The target is an ATP-binding protein, or possibly one domain of it. Its site spans several helices and loops, and a 79-residue minibinder meets it mainly through the binder's first helix.

Target sequence: MKSTIIMMCGCCGSGKSTFSKKKEKEEGYIRLSIDEMVWEKYGRHGIDYPVEKYREILDNTDKELRQKLSELIIQGKNIVIDSSFWRKSTRESYRDFIEQVGINEGIVKEIQLIYLKSDYETLKNRLKIRNQSINANSPFEITNEILDHHFNGFQEPLNENEIIILQK

Starting binder: DDDDDDDDDDDDFMEFMMYAFGFRRAIRRALQSDDDDERRRRLRELRDAFLRILAEFPNLSPSGQREARSLLNLFRTAQ

Backbone model:
Amino acid sequence: MKSTIIMMCGCCGSGKSTFSKKKEKEEGYIRLSIDEMVWEKYGRHGIDYPVEKYREILDNTDKELRQKLSELIIQGKNIVIDSSFWRKSTRESYRDFIEQVGINEGIVKEIQLIYLKSDYETLKNRLKIRNQSINANSPFEITNEILDHHFNGFQEPLNENEIIILQK
Amino acid sequence: DDDDDDDDDDDDFMEFMMYAFGFRRAIRRALQSDDDDERRRRLRELRDAFLRILAEFPNLSPSGQREARSLLNLFRTAQ
Repeated sequence: MKSTIIMMCGCCGSGKSTFSKKKEKEEGYIRLSIDEMVWEKYGRHGIDYPVEKYREILDNTDKELRQKLSELIIQGKNIVIDSSFWRKSTRESYRDFIEQVGINEGIVKEIQLIYLKSDYETLKNRLKIRNQSINANSPFEITNEILDHHFNGFQEPLNENEIIILQK
Repeated sequence: DDDDDDDDDDDDFMEFMMYAFGFRRAIRRALQSDDDDERRRRLRELRDAFLRILAEFPNLSPSGQREARSLLNLFRTAQ
């Protein structure tokens, strides 16, 4: 019973949530989403909790996600992590964490970094539709200015054993 | 040494803009109150919290600085 762990990577609007939900529904992966965990426990950003607590809430939720991830790995479950992996340092931290859990128990088969790569116009068009509704996976509007910075500042995986999926 | 470039600017901008979005939403909600004293108190609390957060971003890009000034002006005109 060895776990496969998928780490989702890609800019906002790249379809990480859609992809990870498909893994959950069709392939039996357990899906862990930091955005959904925040939404379910604390609610809507800027409405249901003090805005200044945002980083604290994210930090606490990340700890909870890592604890749950460790428990699922020990159970031999396949997991897809739908989190913000646009920083290389975050990707390295999670890989190290998973390897530490798995190496000691010999229970991790594979860590997959799945990079959903999209061009800017594709992301922009997808976000126009997404910004029409607020939900756990789109908890606030992504403006063109925010997209510009996220796209241009995205630390694209290079030599991280990534699996690149070109999104239309 | 050469990896220090990762620590800059675009990460700070994205995080700052997430805070800024939250503060704009909280301000709009506070402005919906018909209680003038409660509304003014809430707006002061939000402004003080925003100033504390802003202090954690000393290297904002010109775009981030424009957003910060826009929010500060919104606090001033909303009172």

Every structure and binding effect here is computed rather than measured. Each step makes substitutions in the incumbent, the best binder so far.

If p.Phe23Val/p.Arg25Ala/p.Ser63Gln goes into the binder, is the complex predicted to be more or less stable?

Far less stable. Binder Arg25 hydrogen-bonds to the backbone of target His45 and Pro139, which alanine's side chain cannot do. Gln63 loses serine's hydrogen bond to target Glu145, and Val23 offers target Val51 a smaller surface. Any of these could contribute, and the starting design stays.

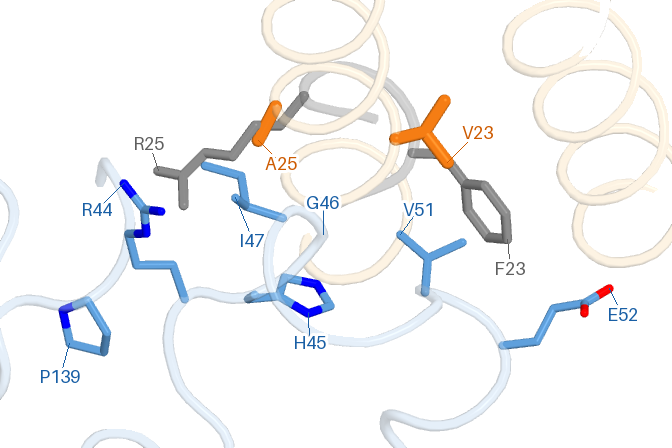
Binder p.Arg25Ala and p.Phe23Val beside target His45, Val51 and Pro139, with old side chains gray, new ones orange and target residues blue. Here and below, any dashes link polar atoms that lie close in one sampled model; the discussion ignores those that don't recur across predictions.

What is the expected affinity change for p.Asp6Ala/p.Phe21Ile?

None to speak of. Binder position 6 has no steady contact either way. Ile21 still leans on target Phe140 and trades Glu141 for Ile146, apparently an even exchange. Neither substitution is kept.

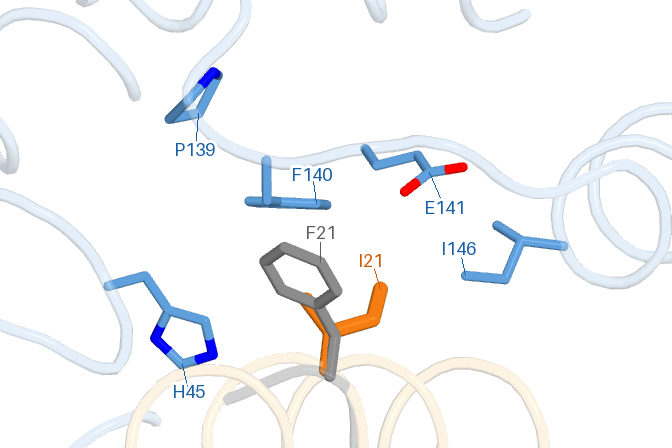
Binder p.Phe21Ile near target Phe140, Glu141 and Ile146.

Where does p.Met14Leu/p.Glu56Asp land against the incumbent in predicted binding?

On par, so the incumbent stands. Leu14, hydrophobic like methionine, nestles among the same target residues: Trp86, Ile146, His149 and His150. The shorter Asp56 loses the salt bridge to target Arg55, at no evident net cost.

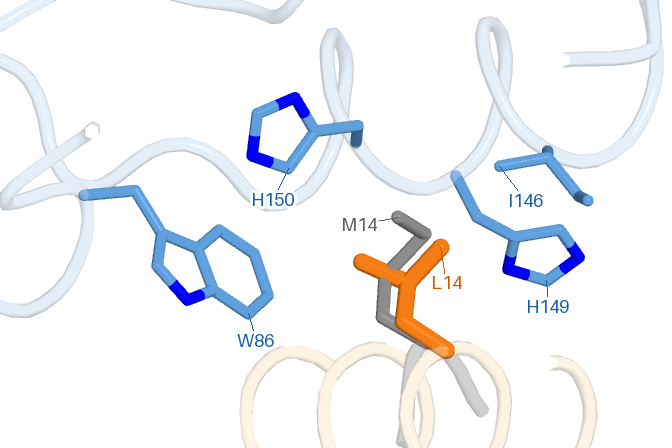
Binder p.Met14Leu among target Trp86, Ile146, His149 and His150.

Would p.Ile53Val strengthen the binder's modelled grip?

No, it stays roughly where it was. In the binder's second helix, valine rests against target Glu52 as isoleucine does, suggesting the extra carbon adds little. The incumbent is unchanged.

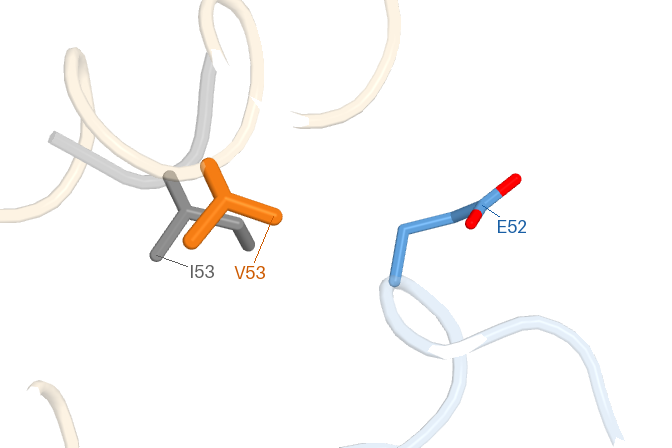
Binder p.Ile53Val beside target Glu52.

With p.Met14His/p.Glu15Arg/p.Glu56Ala, does the computed complex gain or lose stability?

It loses a great deal, and the variant is dropped. It cannot be placed reliably, so the explanation rests on the old contacts. Both binder glutamates pair with target Arg55, which Arg15 may instead repel, while His14 puts a polar ring where flexible, greasy methionine fits.

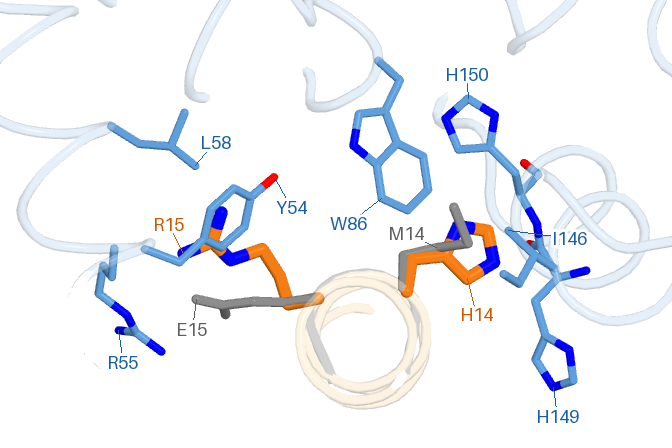
Binder p.Met14His and p.Glu15Arg, laid onto the earlier design's pose, near target Arg55, Trp86 and Ile146.

How is affinity expected to change with p.Phe21Gln?

It increases, making this the incumbent. Glutamine preserves phenylalanine's contact with target Phe140 and Glu141 and adds a hydrogen bond to the Glu141 backbone. An amide can satisfy a loop's polar backbone as a phenyl ring cannot, which plausibly explains the gain. Binder Met18 also picks up target Ile146.

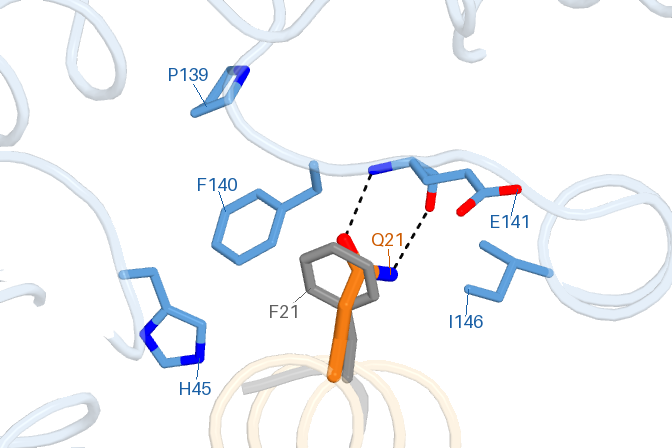
Binder p.Phe21Gln beside target Phe140 and Glu141.

Where do the predictions place p.Phe13Arg/p.Arg25Ala relative to the incumbent?

Far below it, so both are discarded. Arg13 gains a backbone hydrogen bond with target His149 but leaves Glu145. Ala25 gives up arginine's bonds to the target backbone and only grazes His45 and Ile47. Alanine here again accompanies a steep fall, though it is not tested alone.

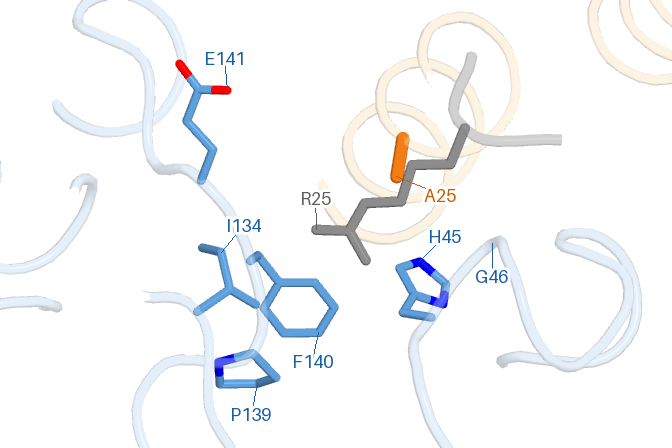
Binder p.Arg25Ala near target His45, Gly46 and Pro139.

Is p.Phe23Val alone predicted to tighten the binder's hold?

No, it weakens it greatly, and Phe23 stays. Valine still touches target Val51, but binder Met18 loses its contacts with target His45, Tyr54 and Ile146. New hydrogen bonds from binder Tyr19 and Arg25 do not compensate. The large ring may help seat the whole helix.

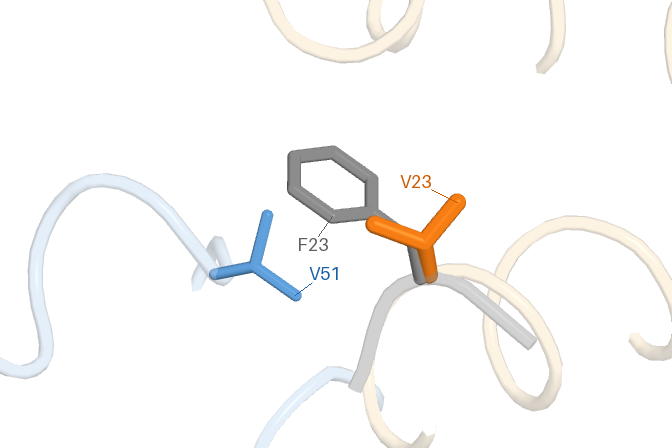
Binder p.Phe23Val beside target Val51.

If the binder carries p.Gly22Ala, is the modelled complex more or less stable?

Much less stable, with no dependable placement, so glycine remains. Binder Gly22 lies just within reach of target His45, Gly46 and Val51. Although alanine generally favors helices, there is probably no room here for its methyl group.

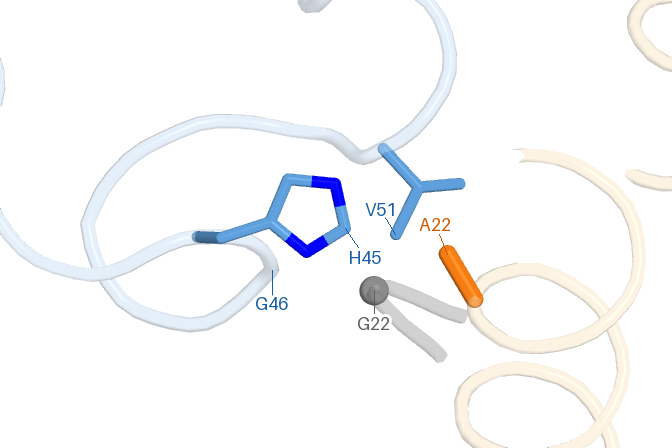
Binder p.Gly22Ala near target His45, Gly46 and Val51.

What affinity change is expected from p.Arg25Gln?

A decrease, and the incumbent holds. Glutamine lies along target Gly46 and Ile47 but lacks arginine's contact with Ile134 and its hydrogen bonds to the His45 and Pro139 backbone. The shorter side chain seems to bring a polar group without finding it a partner.

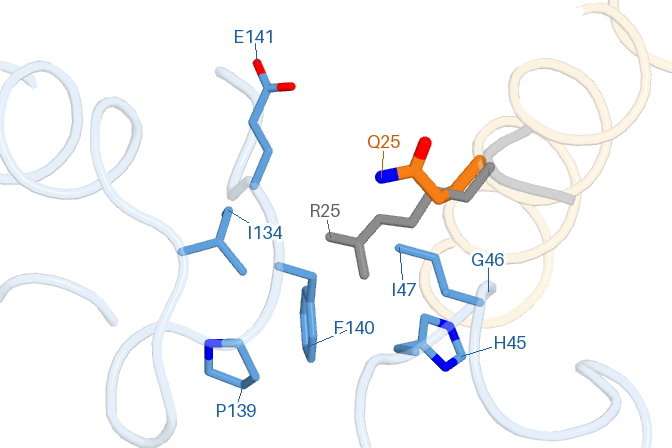
Binder p.Arg25Gln near target His45, Gly46, Ile47 and Pro139.

Does p.Met18Leu/p.Tyr19Ile land above or below the incumbent in computed binding?

Far below, and neither is retained. Leu18 keeps target His45 and Phe140 but loses Tyr54 and Ile146. Ile19 touches target Tyr54 and Arg55, yet forfeits Val51, Glu52 and tyrosine's hydrogen bond to the Arg55 backbone. These branched side chains may lack the necessary reach, though their effects cannot be separated.

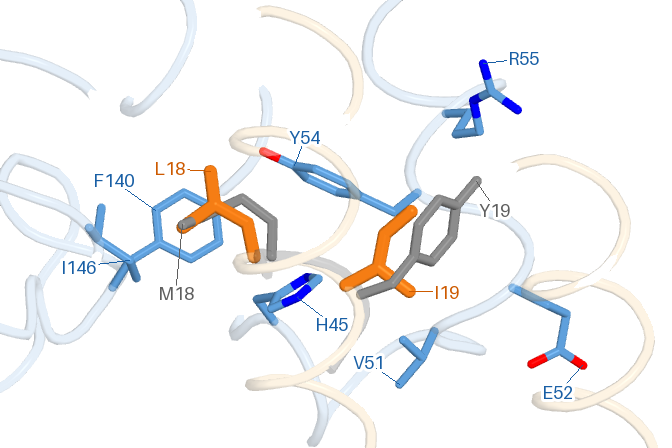
Binder p.Met18Leu and p.Tyr19Ile among target Val51, Tyr54, Arg55 and Phe140.

Would p.Phe13Tyr/p.Arg25Leu strengthen the predicted grip?

Yes, and both enter the incumbent. Tyr13 stays against target His149 while losing Glu145. Leu25 surrenders arginine's hydrogen bonds and covers target Gly46 and Ile47, as glutamine does. A nonpolar side chain may suit Ile47 better, but the contacts do not clearly explain the gain, and neither substitution can claim it alone.

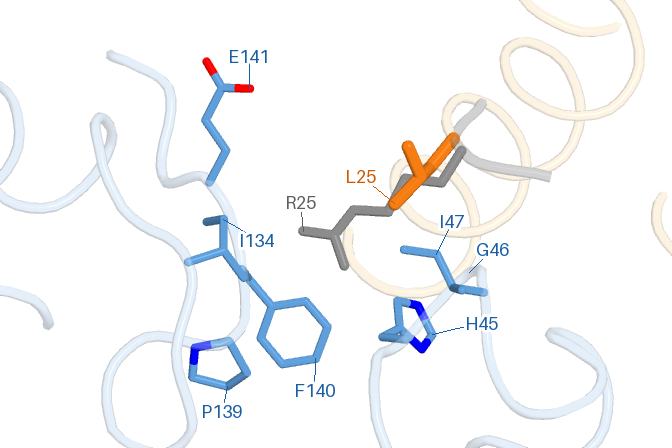
Binder p.Arg25Leu beside target Gly46 and Ile47.

Does p.Asp7Ala/p.Asp10Ser/p.Met18Tyr make the predicted complex more or less stable?

Far less stable, so the set is rejected. In the binder's acidic loop, position 7 makes only glancing contact either way, while Ser10 touches target Gly153 in place of aspartate's hydrogen bond to His149. Tyr18 retains target His45, Tyr54 and Phe140 but loses Ile146.

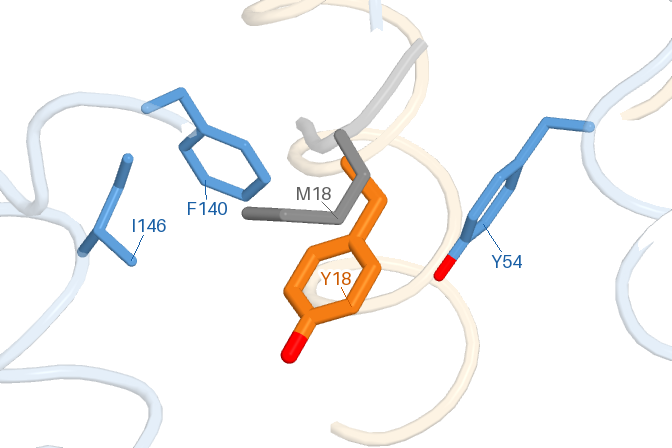
Binder p.Met18Tyr near target Tyr54, Phe140 and Ile146.

What happens to expected affinity with p.Asp7Ala/p.Met18Tyr/p.Ile53Val?

It rises, and all three are carried forward. The binder shifts, and Tyr18 adds target Ile142 to methionine's contacts. Ala7 merely brushes target Leu58, and Val53 stays on Glu52. Binder Asp9 and Asp10 gain backbone hydrogen bonds with target Trp86 and Arg87 respectively, while Asp11 exchanges its Arg87 salt bridge for a hydrogen bond to His149. This variant differs from the previous one only in having Asp10 and Val53. Since valine alone is neutral earlier, keeping Asp10 is the likelier reason they diverge.

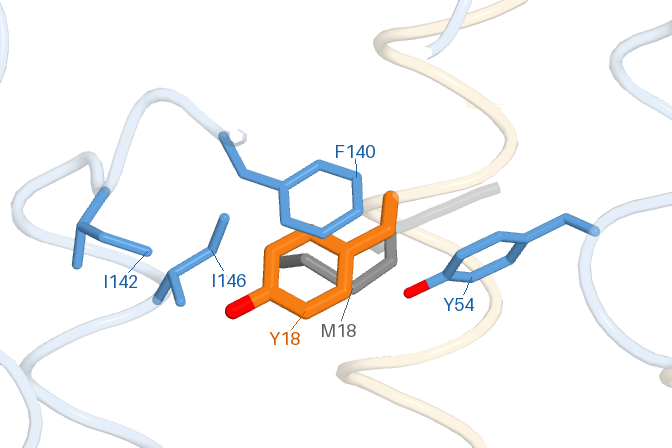
Binder p.Met18Tyr near target Tyr54, Phe140, Ile142 and Ile146.

Where does modelled binding put p.Asp4Leu/p.Asp11Leu/p.Ala26Asn relative to the incumbent?

Far below it, and none is adopted. The binder shifts, both leucines reach target Gln155, and Asn26 hydrogen-bonds to the target's Gly46 backbone. However, binder positions 11 and 14 lose target His149, and the backbone bonds of Asp9 and Asp10 vanish. The new contacts apparently displace more useful ones.

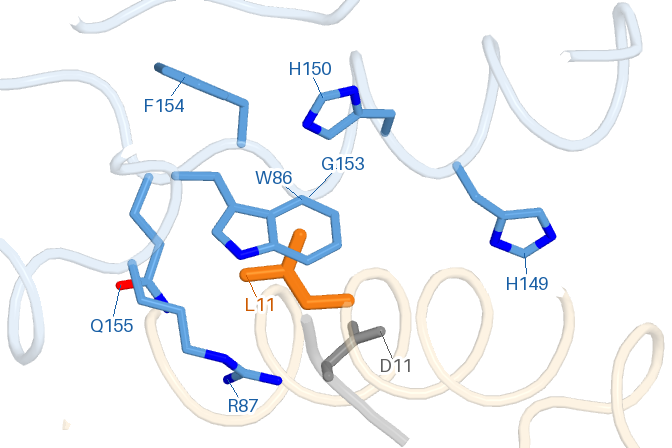
Binder p.Asp11Leu near target Trp86, Arg87, His149 and Gln155.

The best design overall carries p.Asp7Ala/p.Phe13Tyr/p.Met18Tyr/p.Phe21Gln/p.Arg25Leu/p.Ile53Val. Its interface is confidently modelled, and it is predicted to bind far better than the starting design.

Final binder: DDDDDDADDDDDYMEFMYYAQGFRLAIRRALQSDDDDERRRRLRELRDAFLRVLAEFPNLSPSGQREARSLLNLFRTAQ

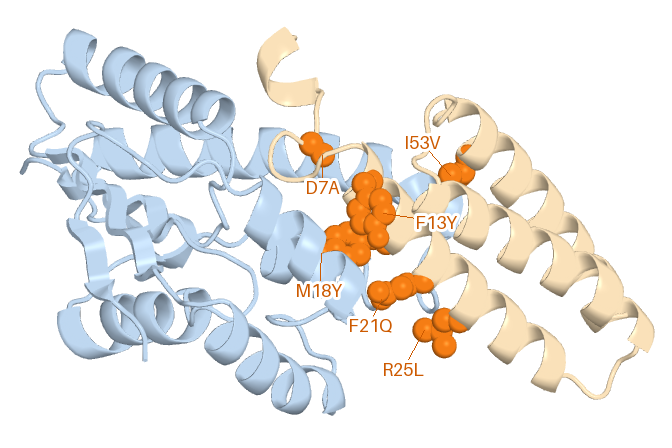
The whole final complex, with the target pale blue, the binder pale orange and side chains that differ from the start as orange spheres.

What, then, does this target want from a binder?

The predictions favor a closely seated first helix. It has methionine or leucine at 14 against target Trp86 and Ile146, long or aromatic side chains at 18 and 19 around target Tyr54, glycine at 22 and phenylalanine at 23 beside target Val51. Glutamine at 21 supplies a hydrogen bond to the target backbone. Position 25 does well with arginine, and better with leucine when Tyr13 accompanies it. Around this core, the favored design keeps binder Glu15 facing target Arg55, and Asp10 and Asp11 in the loop.

The predictions argue against enlarging Gly22, shrinking Phe23 or putting glutamine at 25. With less certainty, because the substitutions come in groups, they also disfavor alanine at 25, branched aliphatic residues at 18 and 19, a positive charge facing target Arg55, and replacing the binder's Asp10 or Asp11.